Designing a minibinder against riboflavin synthase

The target was riboflavin synthase from Acidobacteriota, the enzyme that catalyzes the last step of riboflavin biosynthesis. The site comprised a helix near the C-terminus and several neighboring loops and strands.

Target sequence: MFTGLIEATGQVEAMSASATGGRLRVQTPFAADLQPGDSVAVNGVCLTAVEVDRDGFAADVAPVTLGVTALGDLVPGRRVNLERAVRADTRIGGHFVLGHIDATGRIVELRQDGEAWRLVVAMPESMAALVIPKGSIAIDGISLTVAAIDGLQVVAQIIPFTFAHTTLAAAAAGDRVNLEFDVLGKYVLRAMDVRGVNAASCLPGL

Starting 72-residue binder: SIKVELYFRGRVYVYEFELDDNNLTLLSFKEEPVENFEEYFDIEDLDEDLLGIRVIFDGGETFTFIYDFAAN

A model of the two together, with the target as the first chain:
Amino acid sequence: MFTGLIEATGQVEAMSASATGGRLRVQTPFAADLQPGDSVAVNGVCLTAVEVDRDGFAADVAPVTLGVTALGDLVPGRRVNLERAVRADTRIGGHFVLGHIDATGRIVELRQDGEAWRLVVAMPESMAALVIPKGSIAIDGISLTVAAIDGLQVVAQIIPFTFAHTTLAAAAAGDRVNLEFDVLGKYVLRAMDVRGVNAASCLPGL
Amino acid sequence: SIKVELYFRGRVYVYEFELDDNNLTLLSFKEEPVENFEEYFDIEDLDEDLLGIRVIFDGGETFTFIYDFAAN
């Protein structure tokens, strides 16, 4: 479980892939606080630190995770958003972020708008029902408020602190990003589906 | 409207939504004491790795779900 409040950016040291998955090595400023077995979100992807040294950690990446995320695009020198899993006493400052990516999207526009920034991301058509106006979305693990929806484009406003302290500071139009839609929307839709099945299959005298 | 109640690690989070033709819009959010919600979740000792989710429709029809981080 994560919050989408990015703790730090890290730097990709190595990314390799094979038929059985990938291995990612990341340099992080909080390496001293990590232990093997800890969960870390990397651009919103929940990974397990299997090796930890003084400069960073290594994680294995499942083949399915490589297929559904932008992690396979990572090359040495690329910066990534990092968040450690919530502690028992952590208050949820952003929203409930599982670290399970639903799809990738693409940055359509990232431009300064006064002191803030306007981010526009294109999403797959299959995901449109999961976007909640005025609710939350995680983009590369960053908890953002959905300011507007225009067709398959999600619009978020980015405060200067978030821009400066995340990978957004180096992002550009055309960049592929990880998308996780709000768990609230997923379970409301699931409840509607179950409700529809129950209504259609209701037996007399139940 | 639709109400969603999330239980996580001894806290309850309450969301209200407007549903309009497959679109949810968030109307309000608040955190509430867990004591107000003990009757809604059957699991007396929800594990720290569990997220309890209750969806409540107008008229009181209710659906309850549990998400297990360790299993997923």
């Amino acid at each position: 479980m994560f919050t989408g409040l990015i703790e730090a950016t890290g730097q990709v040291e190595a990314m390799s892939a094979s038929a059985t998955g990938g291995r990612l090595r990341v340099q992080t400023p909080f390496a001293a606080d990590l232990q093997p077995g800890d969960s870390v979100a990397v651009n919103g992807v929940c990974l397990t630190a299997v090796e930890v040294d003084r400069d960073g950690f290594a994680a294995d990446v499942a083949p399915v995770t490589l297929g559904v995320t932008a992690l396979g695009d990572l090359v040495p020198g690329r910066r990534v958003n990092l968040e450690r899993a919530v502690r028992a006493d952590t208050r949820i400052g952003g929203h409930f972020v599982l670290g399970h990516i639903d799809a990738t999207g693409r940055i359509v526009e990232l431009r300064q708008d006064g002191e803030a920034w306007r981010l526009v991301v294109a999403m797959p058509e299959s995901m449109a029902a999961l976007v909640i106006p005025k609710g939350s979305i995680a983009i590369d693990g960053i908890s953002l408020t959905v300011a507007a929806i225009d067709g398959l484009q999600v619009v978020a406003q980015i405060i200067p602190f978030t821009f400066a302290h995340t990978t957004l500071a180096a992002a550009a139009a055309g960049d592929r990003v990880n998308l996780e839609f709000d768990v609230l929307g997923k379970y409301v839709l699931r409840a509607m589906d179950v409700r529809g099945v129950n209504a259609a299959s209701c037996l007399p005298g139940l | 409207s639709i109400k969603v109640e999330l239980y996580f690690r001894g806290r309850v989070y309450v969301y209200e939504f407007e549903l309009d033709d497959n679109n949810l819009t968030l109307l309000s959010f608040k955190e509430e004491p867990v004591e107000n919600f003990e009757e809604y979740f059957d699991i007396e000792d929800l594990d720290e790795d569990l997220l309890g989710i209750r969806v409540i429709f107008d008229g009181g029809e209710t659906f309850t779900f549990i998400y297990d981080f360790a299993a997923n």

The structures and outcomes here were computed rather than measured, so read every effect on binding as a prediction.

The starting binder, which served as the first lead, laid its beta strands against the target helix around Leu184 to Arg195 and reached the target loops carrying Ala88, Phe96 and Pro133. Below, target residues are always labeled as such; all other residues, and all mutations, belong to the binder.

1. The Tyr15→Met, Leu19→Val mutant was predicted to bind far worse than the starting design. Tyr15 had rested against target Leu184, and Leu19 against target Met192. Both replacements were smaller and may have loosened this hydrophobic packing, but the mutant could not be placed reliably on the target, so its contacts were unknown.

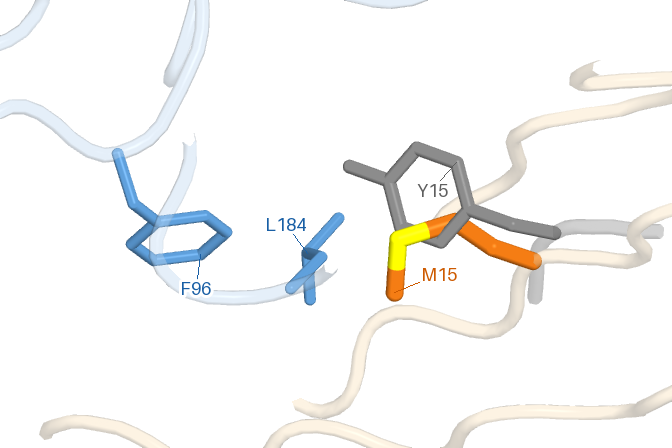
Tyr15→Met beside target Phe96 and Leu184, with the old side chain gray, the new one orange and target residues blue. Each close-up shows one of several predicted models, with close polar atoms joined by dashes; some don't hold up in repeat predictions, and the text doesn't count them.

2. Swapped into the current lead, Tyr13→Met, Glu31→Tyr and Glu61→Trp severely impaired predicted binding. Met13 kept the tyrosine's contact with target Phe96 but not with target Ile92. Tyr31 gave up a salt bridge to target Arg91, while Trp61 traded one to target Arg195 for wider packing along the helix. That extra surface apparently could not offset the combined losses.

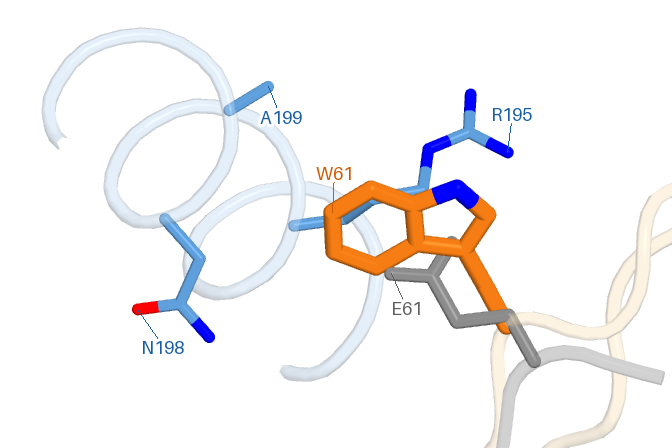
Glu61→Trp with target Arg195, Asn198 and Ala199.

3. With Tyr13→Glu, Thr25→Ile and Glu31→His adopted, the target was expected to be held far more weakly. No trustworthy pose emerged. The original residues had met target Ile92 and Phe96, target Lys134, and target Arg91, respectively. Putting a carboxylate at position 13, facing hydrophobic side chains, was a plausible liability, though it was not tested alone.

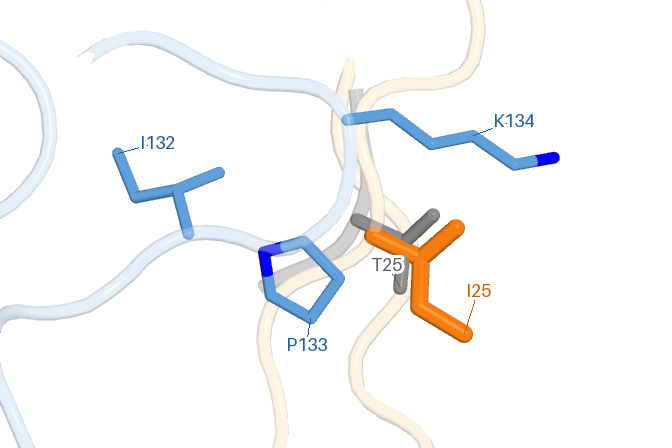
Thr25→Ile, overlaid on the earlier design's pose, with target Ile132, Pro133 and Lys134.

4. Under Asn23→Gln and Glu48→Pro, modeled binding improved, and this mutant became the current lead. Asn23 had made no lasting contact, whereas glutamine, one methylene longer, hydrogen-bonded to the backbone of target Val131 and lay against target Pro133. Pro48 lost the glutamate's glancing contact with target Ala88 but may have stiffened its own loop. Either mutation could have contributed.

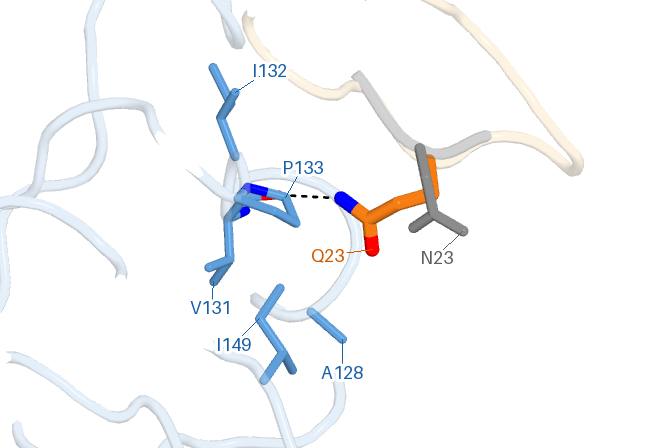
Asn23→Gln with target residues including Val131, Ile132 and Pro133.

5. For the mutant carrying Arg9→Tyr, Phe17→Leu, Leu51→Thr and Phe57→Glu, the computed verdict was strongly detrimental. Thr51 lost the leucine's packing against target Met1 and Phe96. Glu57 formed a salt bridge to target Arg195 but abandoned target Ala191 and Met192. Tyr9 dropped a hydrogen bond to the backbone of target Arg87, and Leu17 no longer reached target Leu184. Lost hydrophobic burial probably outweighed the new charge pair.

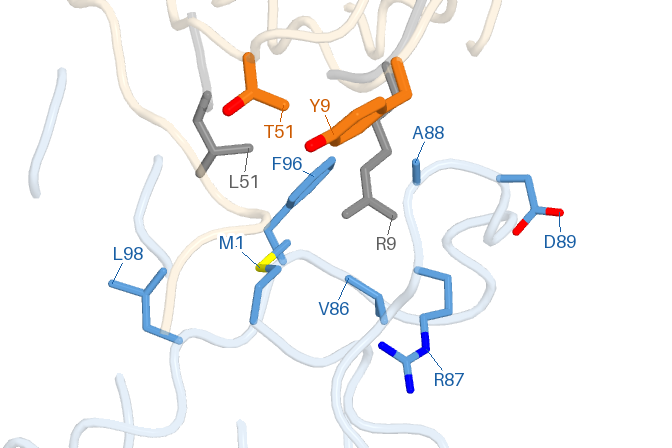
Arg9→Tyr and Leu51→Thr with target residues including Met1, Arg87, Ala88 and Phe96.

6. Introduced together, Leu6→Arg, Phe8→Tyr, Tyr13→His and Phe17→Leu weakened predicted binding. Arg6 gained a salt bridge to target Asp182, but Tyr8 let go of target Val86 and Ile92, His13 only grazed target Phe96, and Leu17 made just marginal contact. Making the residues around target Phe96 more polar seemed a poor match for that greasy patch.

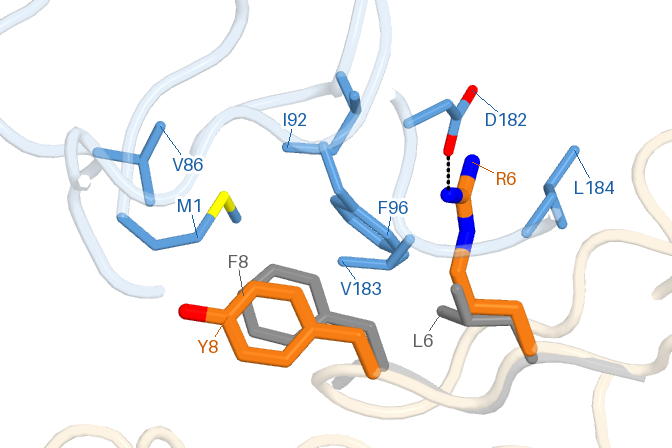
Phe8→Tyr and Leu6→Arg with target residues including Val86, Ile92, Phe96 and Asp182.

7. With Val4→Ile, Leu6→Gln, Arg9→Tyr and Leu26→Phe in place, the modeled hold on the target was much weaker. Ile4 added target Val188, Gln6 still met target Phe96, and Phe26 kept the leucine's contacts, while Tyr9 lost the hydrogen bond to target Arg87. The binder shifted as a whole, and these local changes did not explain so large a drop.

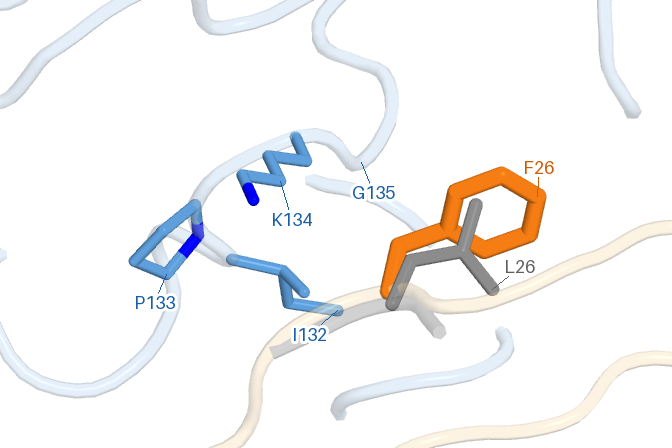
Leu26→Phe with target Ile132, Pro133, Lys134 and Gly135.

8. Predicted binding under Phe8→Trp, Phe17→Leu and Asn36→Glu was improved, and all three entered the current lead. Trp8 met the same target residues as the phenylalanine (Met1, Val86, Ile92 and Phe96), and its larger ring may have filled the space more completely. Leu17 kept target Ile132 but lost target Leu184, and position 36 stayed off the interface. Tryptophan was an appealing explanation, but no mutant isolated it.

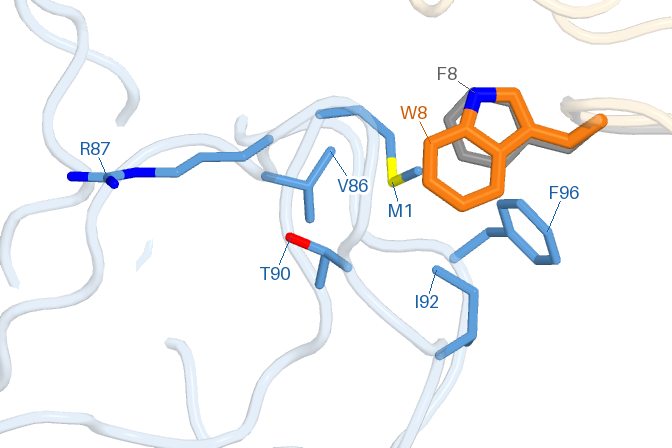
Phe8→Trp with target residues including Met1, Val86, Ile92 and Phe96.

9. The Leu6→Met, Arg9→Asn, Phe63→Tyr mutant was predicted to bind about as well as the current lead and was not kept. Met6 retained target Phe96, Val183 and Leu184, and Tyr63 retained target Ala191, Val194 and Arg195. Asn9 preserved a hydrogen bond to the target backbone at Ala88, though not at Arg87. Similar chemistry at positions 6 and 63 apparently did the same job.

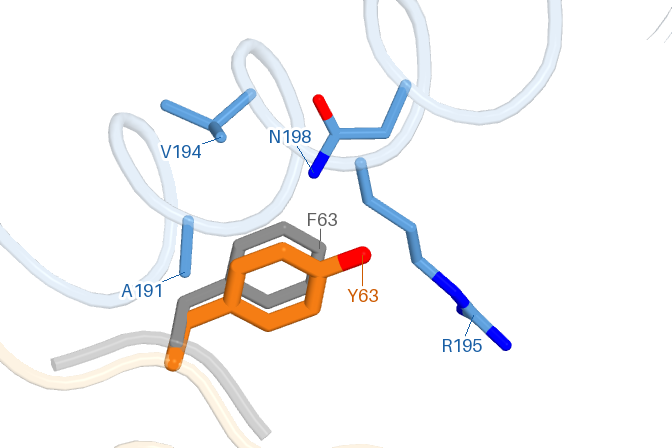
Phe63→Tyr with target Ala191, Val194, Arg195 and Asn198.

10. Placed in the current lead, Leu24→Phe and Leu51→Gln sharply reduced computed binding. Phe24 added target Gly185 and Leu189 to its neighbors, but Gln51 came away from target Phe96, and Leu6, Leu17 and Thr25 each lost packing. The bulky ring may have displaced nearby residues, the polar amide may have suited target Phe96 poorly, or both.

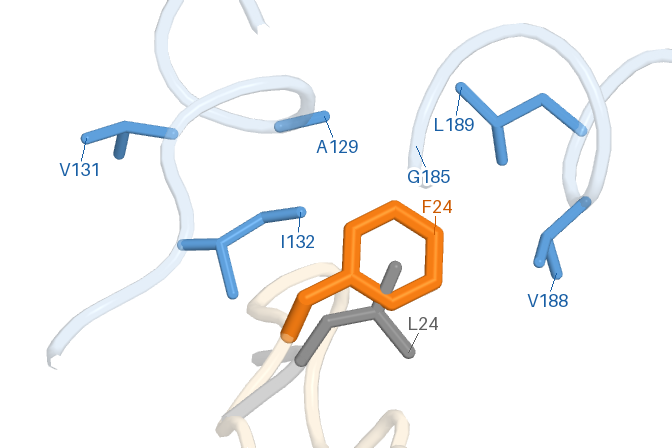
Leu24→Phe with target residues including Ile132, Gly185, Val188 and Leu189.

11. With Arg9→Ile, Asn22→Asp and Leu51→Asn adopted, the target was predicted to be held more weakly. Ile9 still touched target Ala88 but could not form the arginine's hydrogen bonds, and position 22 stayed out of contact. Asn51 lost target Phe96, again suggesting a need for a hydrophobic residue there. Farther away, Tyr67 lost its hydrogen bond to target His100.

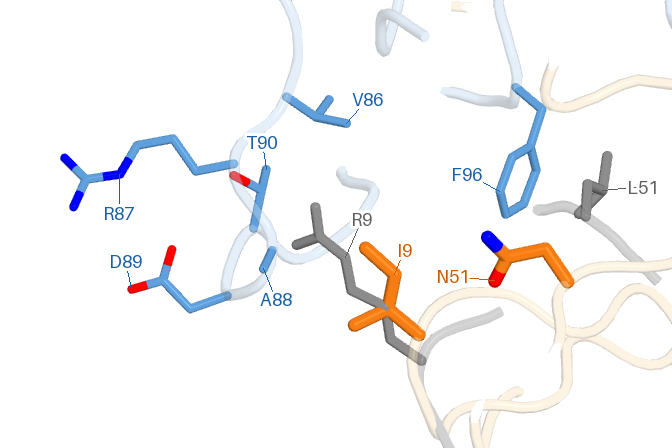
Arg9→Ile and Leu51→Asn with target residues including Arg87, Ala88 and Phe96.

12. Under Tyr13→Gly, Gln23→Tyr and Leu26→Asp, modeled binding was greatly impaired. All three positions disengaged. Glycine left nothing to cover target Ile92 and Phe96, Tyr23 lost the hydrogen bond to target Val131, and Asp26 lost both its main-chain hydrogen bond to target Pro133 and its packing against target Lys134 and Gly135. Disturbing two separate patches probably compounded the damage.

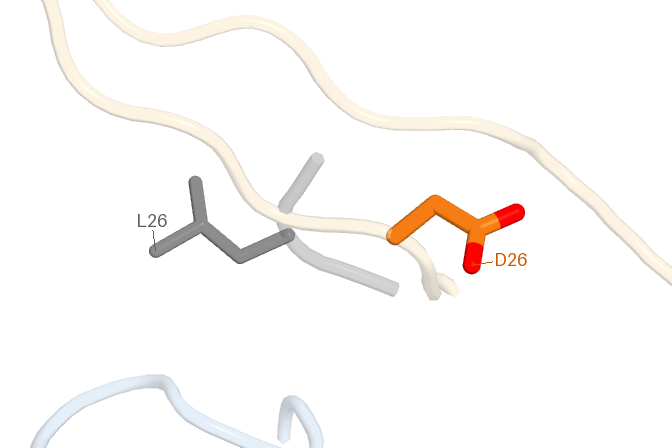
Leu26→Asp, with the earlier binder overlaid on the mutant's pose and no target residue near enough to draw.

13. For the Arg9→Leu, Val34→Ser, Tyr40→Leu and Leu46→His mutant, the computed verdict was beneficial, and it became the current lead. Leu9 rested on target Ala88 without the arginine's hydrogen bonds, so those appeared dispensable. The other three positions made no lasting target contact before or after. Trp8 picked up target Thr90 while Leu17 lost target Ile132, leaving the gain without a clear explanation in the contacts.

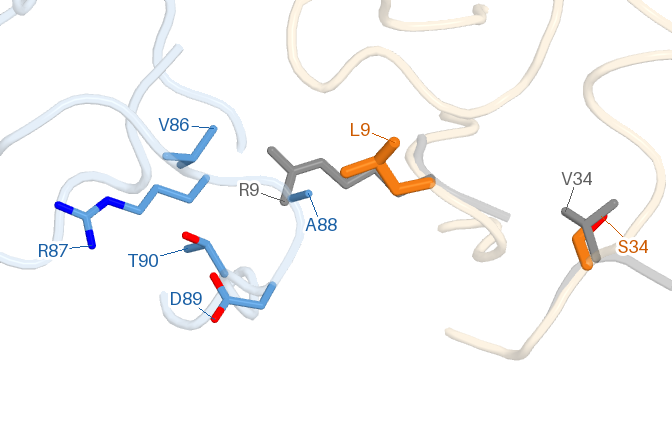
Arg9→Leu and Val34→Ser with the target loop from Val86 to Thr90.

14. Swapped in together, Trp8→Phe, Leu9→Tyr, Ile43→Arg and Phe63→Tyr left predicted binding essentially unaltered, so the current lead stayed. Phe8 kept all the tryptophan's partners except target Thr90, Tyr9 and Tyr63 preserved their predecessors' packing, and Arg43 lay off the interface. Either ring therefore seemed workable at position 8, and Tyr9 looked less likely to have caused the losses in mutants 5 and 7.

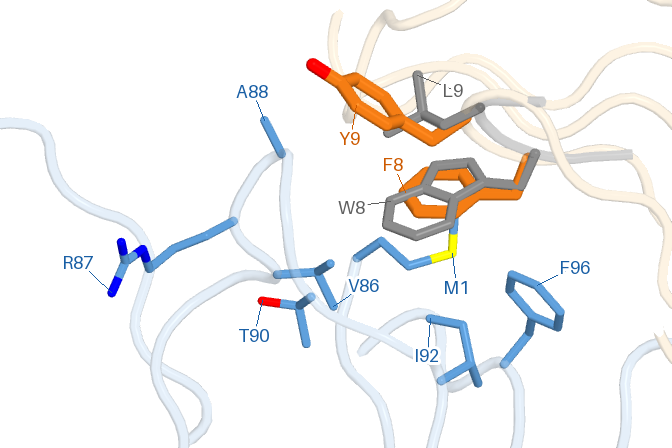
Trp8→Phe and Leu9→Tyr with target residues including Val86, Ala88, Thr90 and Phe96.

15. With Leu17→Lys, Leu26→Lys, Phe57→Gln and Tyr67→Phe in place, the expected hold on the target was far weaker, and the model gave no dependable arrangement. Leu17 had covered target Leu184, and Phe57 target Ala191, Met192 and Arg195, so polar replacements probably suited this largely hydrophobic helix face poorly. Phe67 also lacked the hydroxyl needed to hydrogen-bond to target His100.

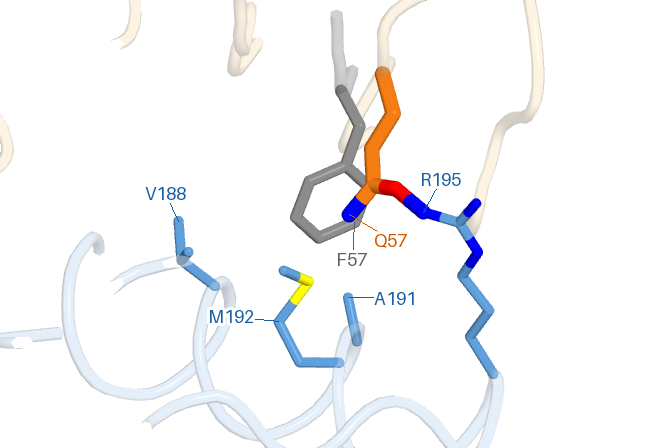
Phe57→Gln with target Val188, Ala191, Met192 and Arg195.

16. Predicted binding under Val14→Ile, Leu26→Lys, Glu38→Asp and Pro48→Ile was preserved, and the current lead was retained. Lys26 kept the main-chain bond to target Pro133 and the leucine's packing, adding a hydrogen bond to the backbone of target Lys134. Its long aliphatic stem may have stood in for leucine, which argued against blaming it alone for mutant 15. Ile48 settled against target Val86 and Arg87, while positions 14 and 38 remained out of contact.

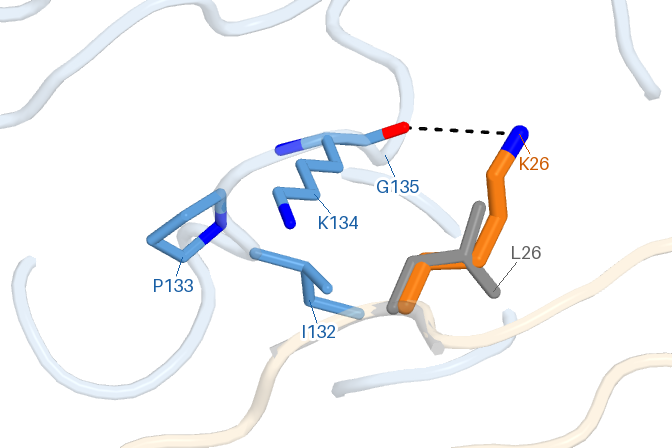
Leu26→Lys with target Ile132, Pro133, Lys134 and Gly135.

17. The Leu19→Tyr, Leu26→Ser mutant was predicted to bind far worse. Tyr19 left target Met192 and merely brushed target Pro204 and Leu206. Ser26, like aspartate earlier, lost its packing and the main-chain bond to target Pro133. Short polar side chains may have supported that pairing poorly, and new hydrogen bonds from Tyr13 and Tyr15 to the target backbone did not compensate.

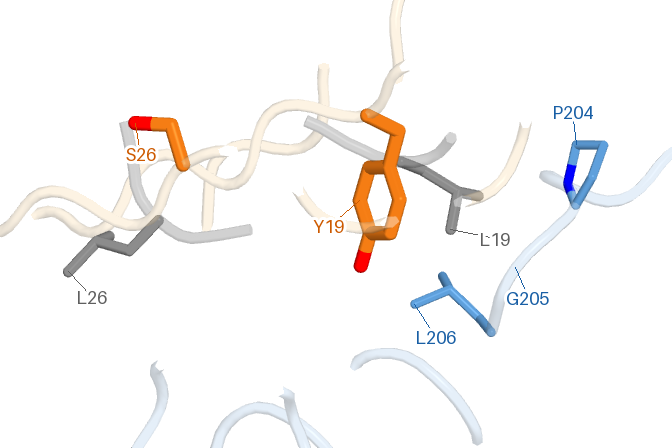
Leu26→Ser and Leu19→Tyr, with the earlier binder overlaid on the mutant's pose, and target Pro204, Gly205 and Leu206.

The best design overall was mutant 13, which was predicted to bind far better than the start and had a confidently modeled interface. It combined Phe8→Trp, Arg9→Leu, Phe17→Leu, Asn23→Gln, Val34→Ser, Asn36→Glu, Tyr40→Leu, Leu46→His and Glu48→Pro.

Final sequence: SIKVELYWLGRVYVYELELDDNQLTLLSFKEEPSEEFEELFDIEDHDPDLLGIRVIFDGGETFTFIYDFAAN

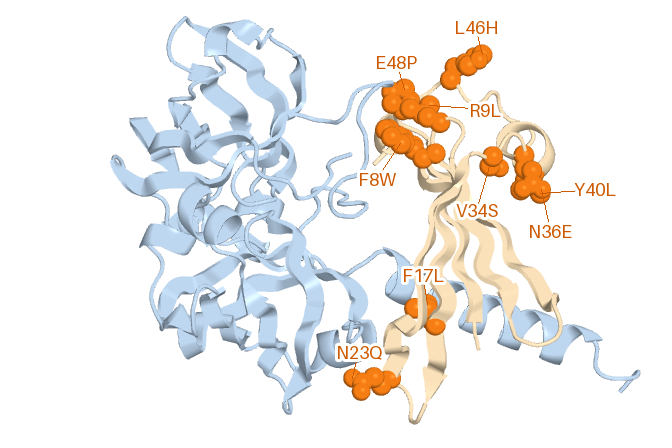
The final complex, with the target pale blue, the binder pale orange and side chains that differ from the start as orange spheres.

What the predictions favored for this target was broad hydrophobic coverage, although every mutant combined mutations, so the preferences at individual positions were inferred. Around target Ile92 and Phe96, they favored tryptophan or phenylalanine at binder position 8, tyrosine at 13, leucine at 51, and leucine or methionine at 6. Along the target helix, they favored a hydrophobic residue at 17, leucines at 19 and 24, phenylalanine at 57 and an aromatic ring at 63. Beside target Pro133, they favored glutamine at 23 and an intact main-chain hydrogen bond from position 26, with either leucine or lysine there. The best design also kept the salt bridges from Glu31 and Glu61 to target Arg91 and Arg195, and the hydrogen bond from Tyr67 to target His100.

Position 9 tolerated varied chemistry. The predictions argued against replacing Tyr13 or Leu19, putting polar residues at 6, 51 or 57, or using a short polar residue at 26. New salt bridges did not rescue predicted binding in mutants that had given up hydrophobic packing.